Q: How does an antibody grip a site made mostly of loops, where acidic and basic side chains sit among tyrosines? Charged groups need partners when they lose their water, while rings need something to lie against. The target is an NTF2 fold domain-containing protein from Gammaproteobacteria, and the binder is an antibody Fv.

Target: MEKIYESRIVDEFEGWDGDKTYELDNGSIWKLVSYKYQYRYKYRPKAVIYRNNGSYYLEVEGMGEALRVYRL

Starting design: VH: QVQLQQSGPRLVRPSQTLSLTCAISGDSVSNTAVDWSWIRQSPSRGLEWLGRTALSLEWKNYYAVSVKSRITVNPDTSRNQFTLQLNSVTPEDTALYYCAREVPTTLGGLVVDYWGQGTLVTVSS VL: QSALTQPASVSGSPGQSITISCTGTSSNVGSENGVSWYQQHPDKAPKVLLYDDSKRSSGVSSRFSGSKSGNTASLTISGLQAEDQADYHCSSFVNPSSTVFGGGTKLTVL

Computed backbone of the complex, before any changes:
Amino acid sequence: MEKIYESRIVDEFEGWDGDKTYELDNGSIWKLVSYKYQYRYKYRPKAVIYRNNGSYYLEVEGMGEALRVYRL
Amino acid sequence: QVQLQQSGPRLVRPSQTLSLTCAISGDSVSNTAVDWSWIRQSPSRGLEWLGRTALSLEWKNYYAVSVKSRITVNPDTSRNQFTLQLNSVTPEDTALYYCAREVPTTLGGLVVDYWGQGTLVTVSS
Amino acid sequence: QSALTQPASVSGSPGQSITISCTGTSSNVGSENGVSWYQQHPDKAPKVLLYDDSKRSSGVSSRFSGSKSGNTASLTISGLQAEDQADYHCSSFVNPSSTVFGGGTKLTVL
């Protein structure tokens, strides 16, 4: 996996929700590919975008494994 | 090493504006990884968080409900500092004022990792 | 009156262990956000001891430890030393417009 961006979530992160978007401090906006719901509050957590074989993954510090996302 | 150096008047009359400055060395006020805040301490109220300014995609300010109608926290990127303005002060605003750097933590909050030296501000006639 | 409840004072003898409690609600201490602890010697600014409930700040002795259960966080100081005599404050981040502190605990080393 190759790190594309190493950034932070803008403002508040409320966990995983397939209906939500995730904006990073570099201005990129991402959405989960798969449906998942997991509430977890964090303020400006570290967020890393990985690329692997044309797919993108979002890792948020303290949330466990990176989840597959697509760029909006 | 990060240092926060405070300055400002130590005596303010009731109804006037309390103004304090926090000069930063060893870091930038524009550092997007941290927040810059003001905290005060008095014998009757203990430590009391007042507000913060932070840069993400844009500057944002957050203020405690108890003072939000009277407080402004402003970054000054050209001087690498940030300021506190507290309007319409009363004797109840007499306190030891600290500027602070706050850092996001893994569990999902903020911790103060550096404090200024403190400025005792007395509000009196 | 502070949002978080700490004992006003605690005391101990050199070499003993003491524990300082910090009790809040499910929205602050009981949340998944971490509790922080600060040490403040007379006429000095506070300095961080612990964050994220139990993680020690750089340079802080392993004699300082922290835990949290339900709505109560605890700071434990083992091997008490005269230099530990200070005020101790707990803190909890609630949301971007709210950080709360305990009333502080004065530790006396006898």
């Amino acid at each position: 996996m190759e790190k594309i961006y190493e950034s932070r979530i803008v403002d508040e992160f409320e966990g995983w929700d397939g209906d939500k978007t995730y904006e990073l401090d570099n201005g990129s906006i991402w959405k989960l590919v798969s449906y998942k719901y997991q509430y977890r509050y964090k303020y400006r957590p570290k967020a890393v975008i990985y690329r692997n074989n044309g797919s993108y993954y979002l890792e948020v510090e303290g949330m466990g494994e990176a989840l597959r996302v697509y760029r909006l | 090493q990060v240092q926060l150096q405070q300055s400002g008047p130590r005596l303010v009359r009731p109804s006037q504006t309390l103004s304090l400055t926090c000069a930063i060395s060893g870091d930038s006020v524009s550092n997007t990884a941290v927040d810059w805040s003001w905290i005060r301490q008095s014998p009757s109220r203990g430590l009391e968080w007042l507000g913060r300014t932070a840069l993400s995609l844009e500057w944002k300010n957050y203020y405690a409900v108890s003072v939000k109608s009277r407080i402004t926290v402003n970054p000054d990127t050209s001087r690498n500092q940030f300021t506190l303005q507290l309007n319409s002060v009363t004797p109840e605003d007499t306190a030891l004022y600290y500027c602070a750097r706050e850092v996001p933590t893994t569990l999902g909050g903020l911790v103060v990792d550096y404090w200024g030296q403190g400025t005792l501000v007395t509000v009196s006639s | 009156q502070s949002a978080l409840t700490q004992p006003a004072s605690v005391s101990g003898s050199p070499g003993q262990s003491i524990t300082i409690s910090c009790t809040g609600t499910s929205s602050n201490v009981g949340s998944e956000n971490g509790v922080s602890w600060y040490q403040q010697h007379p006429d000095k600014a506070p300095k961080v001891l612990l964050y994220d409930d139990s993680k020690r700040s750089s340079g802080v002795s392993s004699r300082f430890s922290g835990s949290k259960s339900g709505n109560t966080a605890s700071l434990t100081i083992s091997g008490l030393q005269a230099e530990d005599q200070a005020d101790y404050h707990c803190s909890s981040f609630v949301n971007p417009s709210s950080t709360v502190f305990g009333g502080g605990t004065k530790l006396t080393v006898l």

A: It has to match charge and shape together. The structures here are predictions, and every outcome is inferred from them, with nothing measured. Residues are numbered sequentially along each chain, not by an antibody scheme, and each trial is made on the running best and compared with it.

Q: The first trial is heavy-chain S56→Y, in CDR-H2, where the serine hydrogen-bonds to target D25 and R44. What happens?

A: The modelled interface deteriorates sharply, and the antibody can no longer be placed reliably. The ring is probably too large for this polar spot.

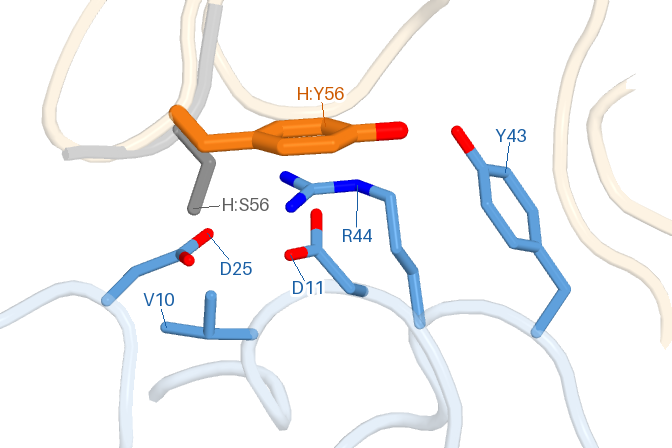
Heavy-chain S56→Y is laid onto the earlier pose near target D25 and R44, with the old side chain gray, the new one orange and target residues blue. In every panel, a dashed line is a polar contact in that particular model; the text follows the consensus of the predictions, so the two can differ.

Q: Heavy-chain T32, in CDR-H1, hydrogen-bonds through its backbone to target R44. What about T32→V?

A: It comes out behind in the prediction, with an uncertain pose. Valine has the same backbone groups, so that contact alone doesn't explain the loss.

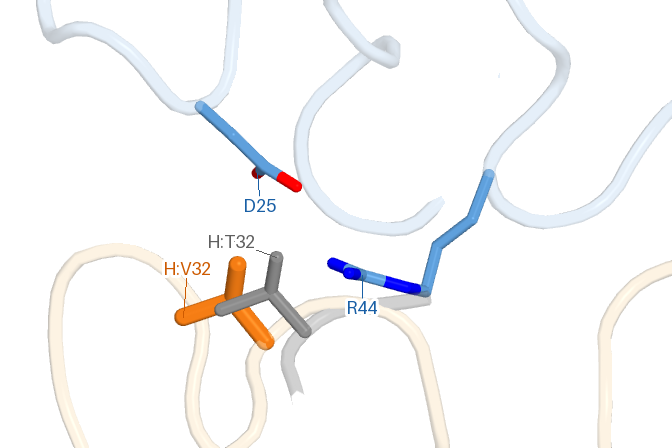
Heavy-chain T32→V is shown with target D25 and R44.

Q: Light-chain E32, in CDR-L1, lies against target R40, forming a salt bridge and a backbone hydrogen bond. How does E32→I fare?

A: It is expected to reduce affinity. Isoleucine still rests on R40, but both polar links disappear, suggesting that nonpolar contact cannot replace them.

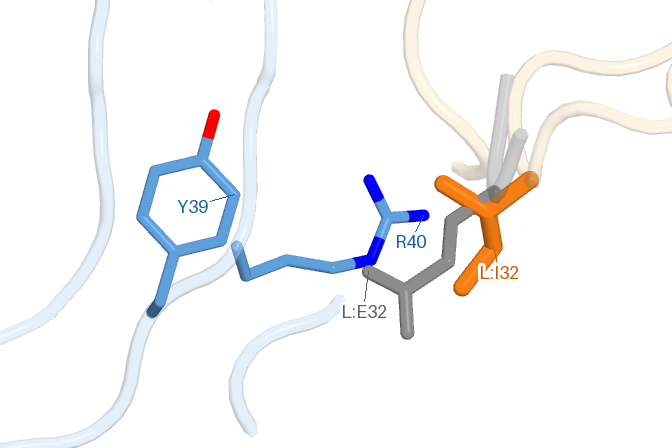
Light-chain E32→I is shown with target Y39 and R40.

Q: Suppose heavy-chain S56→R is paired with heavy-chain G108→L. The serine bonds to target D25 and R44, and the CDR-H3 glycine grazes target Y41, K42 and Y43.

A: The pair is predicted to destabilize the complex severely. No dependable arrangement emerges. Both changes add bulk, so crowding is plausible, but this trial cannot separate their effects.

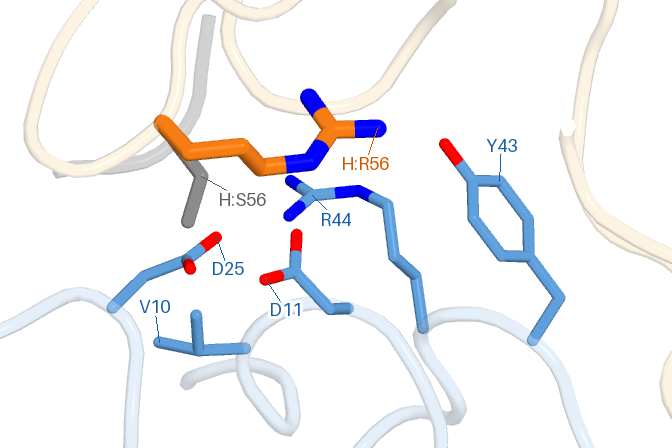
Heavy-chain S56→R is laid onto the earlier pose near target D11, D25 and R44.

Q: And light-chain V94→L, in CDR-L3, where valine only brushes target Y41?

A: The prediction is about level, and the starting design remains the running best. Leucine meets Y41 just as lightly, so its extra carbon seems to add little.

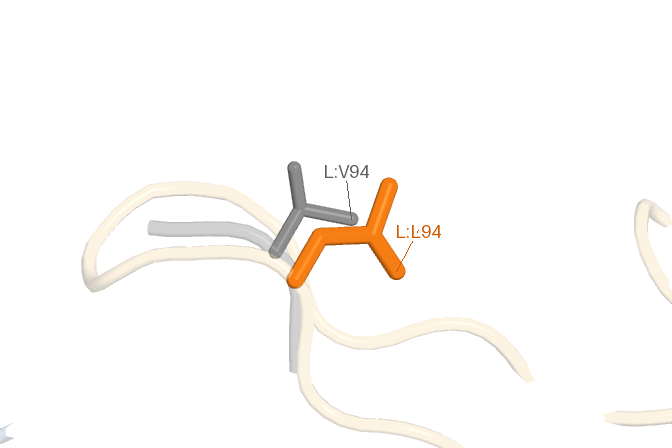
Light-chain V94→L is shown with no target residue close enough to draw.

Q: Heavy-chain L110, in CDR-H3, rests against target Y43. What does L110→F do?

A: It falls far behind in the prediction, leaving the pose unresolved. Aromatic rings can pair well, but this space may not accommodate a broad, rigid side chain.

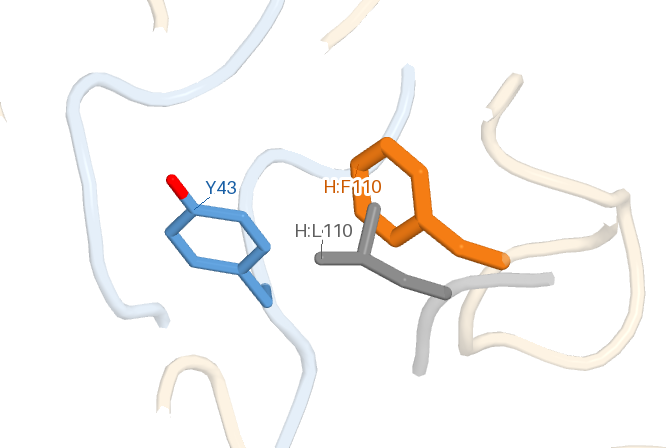
Heavy-chain L110→F is shown with target Y43.

Q: Heavy-chain A33, in CDR-H1, makes glancing contact with target R8. What follows from A33→D?

A: The modelled interface improves, and this becomes the running best. Aspartate forms a salt bridge with R8, on a target strand. The gain probably comes from giving that positive charge a partner, which a methyl group cannot do.

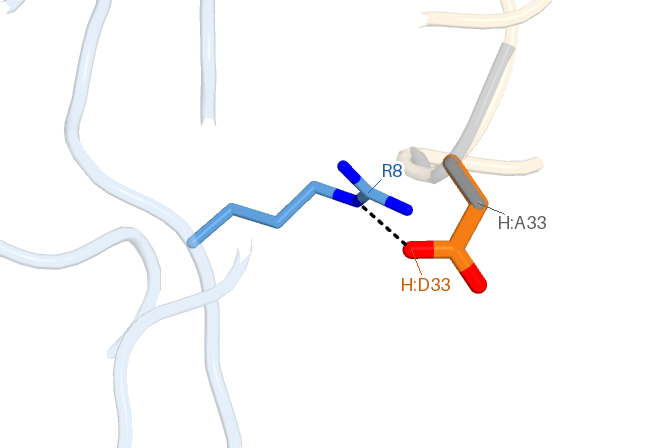
Heavy-chain A33→D is shown with target R8.

Q: What about heavy-chain L55→D, in CDR-H2? The leucine scarcely reaches target R44.

A: A large drop in affinity is expected, and the model settles on no trustworthy placement. So faint a contact doesn't account for that. Leucine may support the loop's shape, or the new charge may be unwelcome near target D11.

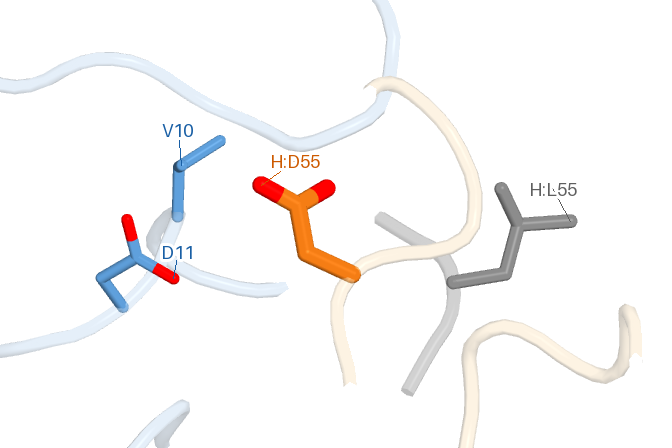
Heavy-chain L55→D is shown with target V10 and D11.

Q: Back at heavy-chain L110, against target Y43, how does L110→I compare?

A: Predicted binding is essentially unchanged, so leucine stays. Isoleucine keeps the Y43 contact, while heavy-chain D35 gains a salt bridge with target R44 and heavy-chain P104 meets Y43, without net benefit. The position appears to accept an aliphatic side chain of this size more readily than a ring.

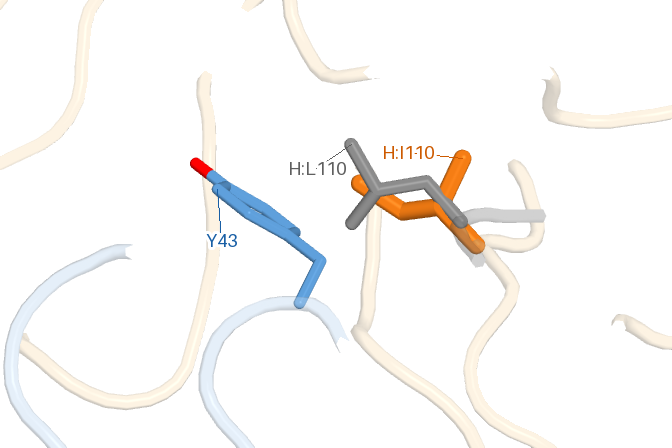
Heavy-chain L110→I is shown with target Y43.

Q: In the running best, heavy-chain G108 shares a backbone-to-backbone hydrogen bond with target Y43. What happens with G108→W?

A: The complex is predicted to be greatly destabilized, and its geometry becomes uncertain. Glycine probably lets the two backbones approach closely, and a large side chain would get in the way.

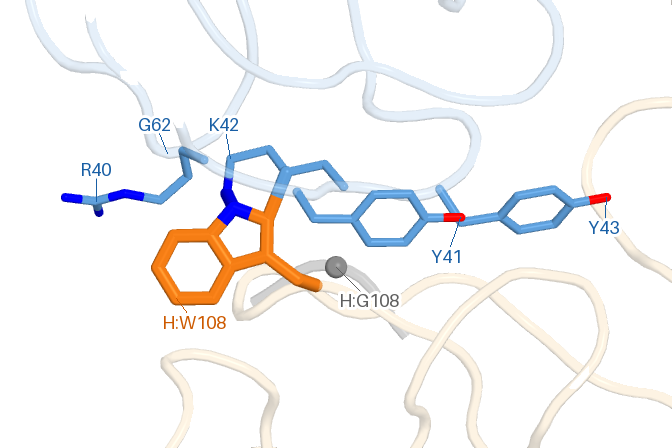
Heavy-chain G108→W is shown with target R40, Y41, K42 and Y43.

Q: Heavy-chain A54, in CDR-H2, just skims target Y43. How does A54→Y turn out?

A: It comes out far ahead in the prediction and joins heavy-chain D33 in the running best. Tyrosine hydrogen-bonds to both the backbone and side chain of target D11 and lies against target R44. Heavy-chain V34 gains a backbone hydrogen bond to R44, and heavy-chain D35 a salt bridge with it. Meanwhile, heavy-chain L57 trades target V10, E23 and D25 for N26. The ring seems to fill available space while carrying its hydroxyl to a polar partner.

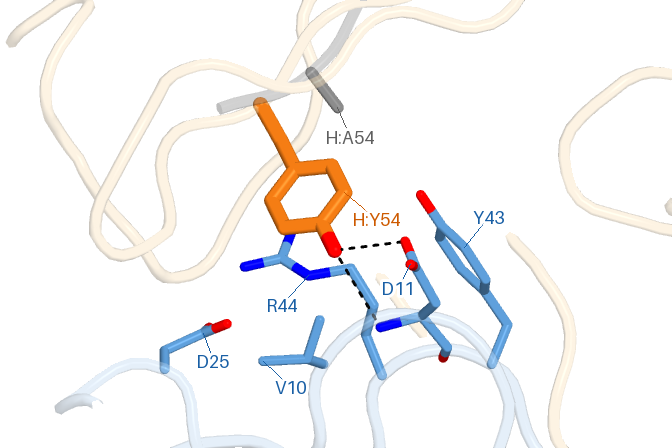
Heavy-chain A54→Y is shown with target D11, Y43 and R44.

Q: Heavy-chain P104, in CDR-H3, now sits against target R8 and R44. What does P104→Q bring?

A: The modelled interface deteriorates. Glutamine hydrogen-bonds to R8 and contacts target R8, Y43 and R44, but heavy-chain V34 loses its bond to R44, and heavy-chain T106 loses its hold on target E61. Proline's rigidity may keep the loop positioned for its neighbours.

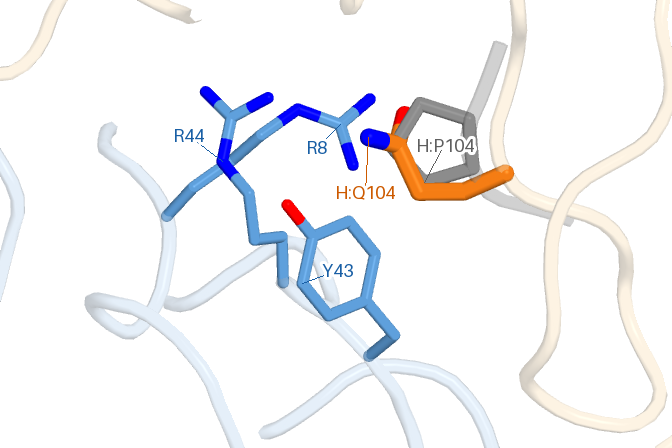
Heavy-chain P104→Q is shown with target R8, Y43 and R44.

Q: Heavy-chain S56 currently touches target D25 and hydrogen-bonds to it. What if S56→K puts a positive charge there?

A: That is expected to reduce affinity substantially. Lysine contacts target V10 and D25 without forming a salt bridge, and the hydrogen bond is gone. Heavy-chain K60 loses its packing against target V10 and D11, and heavy-chain V34 its bond to target R44. Size apparently matters more here than complementary charge.

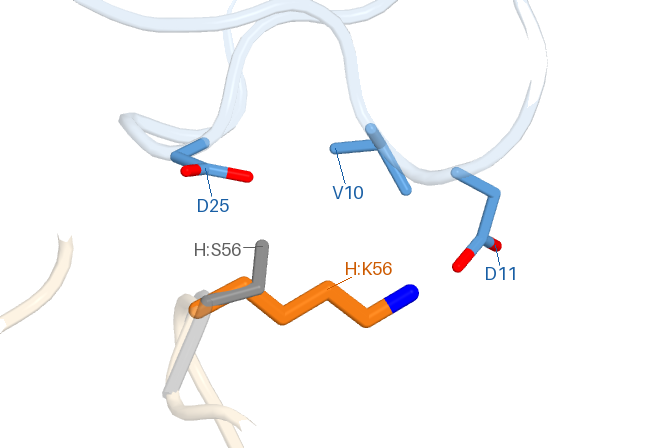
Heavy-chain S56→K is shown with target V10, D11 and D25.

Q: And heavy-chain D33→Y, replacing the aspartate that forms a salt bridge with target R8?

A: The prediction puts it behind. Tyrosine lies against R8, bonds to it through its own backbone, and hydrogen-bonds to the backbone of target E6. However, the salt bridge goes, as does the bond from heavy-chain V34 to target R44. The new contacts seem worth less than those they replace.

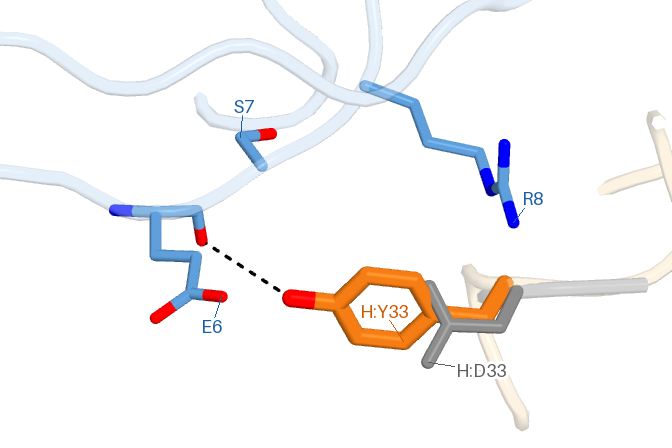
Heavy-chain D33→Y is shown with target E6, S7 and R8.

Q: Another trial combines heavy-chain T106→Y with light-chain S57→P. The CDR-H3 threonine touches and hydrogen-bonds to target E61, and its backbone bonds to target K42. The CDR-L2 serine has no consistent target contact. What is the result?

A: Together they are predicted to stabilize the complex, and both are carried forward. Tyrosine keeps the backbone bond to K42 and spreads over target E61 and G62, giving up the hydrogen bond to E61. The proline makes no lasting contact either. Broader packing by the ring is a plausible reason, but neither change is tested alone, so neither can take the credit.

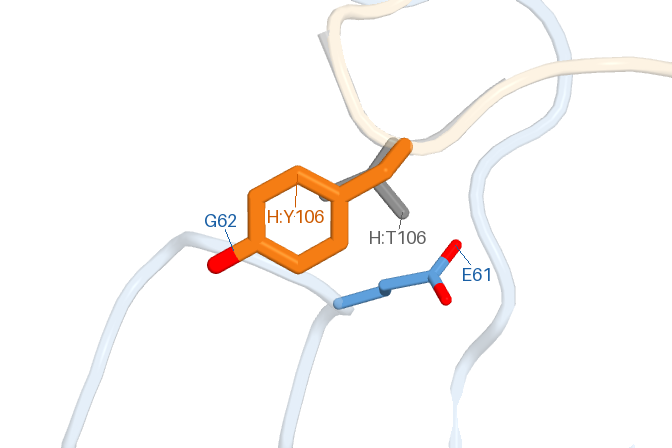
Heavy-chain T106→Y is shown with target E61 and G62.

Q: Heavy-chain S56 still hydrogen-bonds to target D25. How does S56→W do?

A: The modelled interface deteriorates badly. Tryptophan leans on target V10, E23 and D25 without that bond. Heavy-chain L57 slips off target N26 and G27, and heavy-chain Y62, in the framework, loses its packing against target D11. A larger residue here again appears to displace its neighbours.

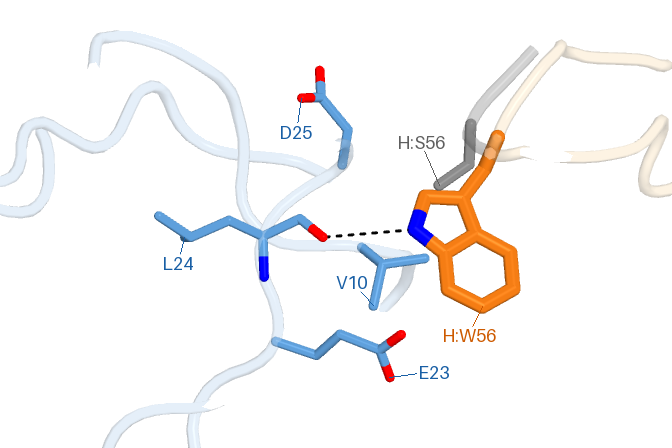
Heavy-chain S56→W is shown with target V10, E23 and D25.

Q: What about heavy-chain G108→L by itself, at the glycine whose backbone pairs with that of target Y43?

A: It lands far behind in the prediction. Leucine contacts target Y41, K42 and Y43, but the backbone pairing is lost, along with the bond from heavy-chain V34 to target R44. As with tryptophan, the side chain probably holds the loops apart.

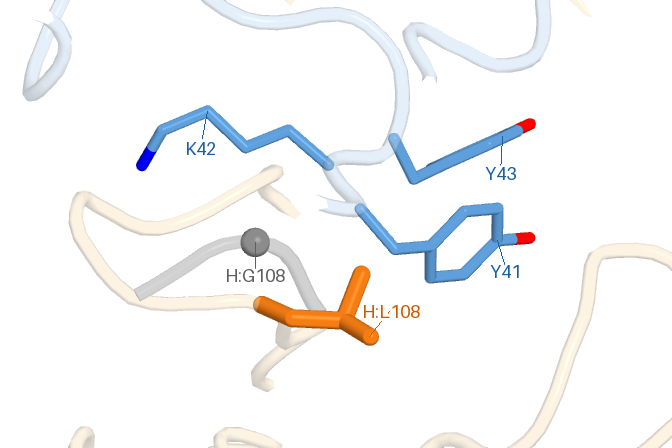
Heavy-chain G108→L is shown with target Y41, K42 and Y43.

Q: Heavy-chain Y54 bonds to target D11 and rests on target R44. What does Y54→A do in the present design?

A: Affinity is expected to fall, so tyrosine stays. Alanine only grazes target Y43. Heavy-chain V34 and D35 lose their links to R44, and heavy-chain S56 its bond to target D25, although heavy-chain L57 regains target V10, E23 and D25. This supports the idea that tyrosine helps organize the surrounding contacts.

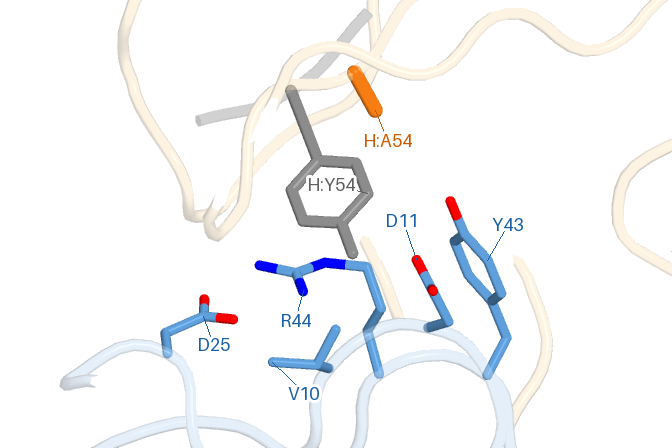
Heavy-chain Y54→A is shown with target D11, Y43 and R44.

Q: Which design ranks best overall?

A: The one carrying heavy-chain A33→D, A54→Y and T106→Y with light-chain S57→P. It comes out far ahead of the start in the prediction, and its interface is modelled with confidence.

Final design: VH: QVQLQQSGPRLVRPSQTLSLTCAISGDSVSNTDVDWSWIRQSPSRGLEWLGRTYLSLEWKNYYAVSVKSRITVNPDTSRNQFTLQLNSVTPEDTALYYCAREVPTYLGGLVVDYWGQGTLVTVSS VL: QSALTQPASVSGSPGQSITISCTGTSSNVGSENGVSWYQQHPDKAPKVLLYDDSKRPSGVSSRFSGSKSGNTASLTISGLQAEDQADYHCSSFVNPSSTVFGGGTKLTVL

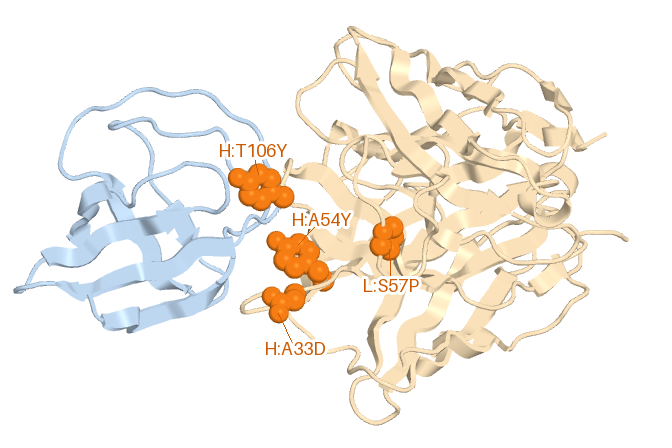
The whole final complex shows the target in pale blue, the binder in pale orange and the side chains that differ from the start as orange spheres.

Q: What does this target want from a binder?

A: The predictions favor acidic partners for its arginines: heavy-chain D33 for target R8, heavy-chain D35 for target R44, and light-chain E32 for target R40. They also favor heavy-chain Y54 spanning target D11 and R44, with heavy-chain K60 and Y62 sharing the hold on D11. The target's tyrosines meet largely nonpolar surfaces, with light-chain F93 against Y41 and Y43, and leucine or isoleucine at heavy-chain 110 against Y43. Heavy-chain Y106 is favored in combination with light-chain P57.

Where space or loop shape seems limiting, the predictions favor keeping heavy-chain S56 and G108 small and heavy-chain P104 rigid. Heavy-chain T32 and L55 are also preferred to the replacements tried, for less clear reasons. They disfavor bulk at heavy-chain 56 and 108, phenylalanine at heavy-chain 110, and added packing that costs a salt bridge or the backbone pairing with target Y43.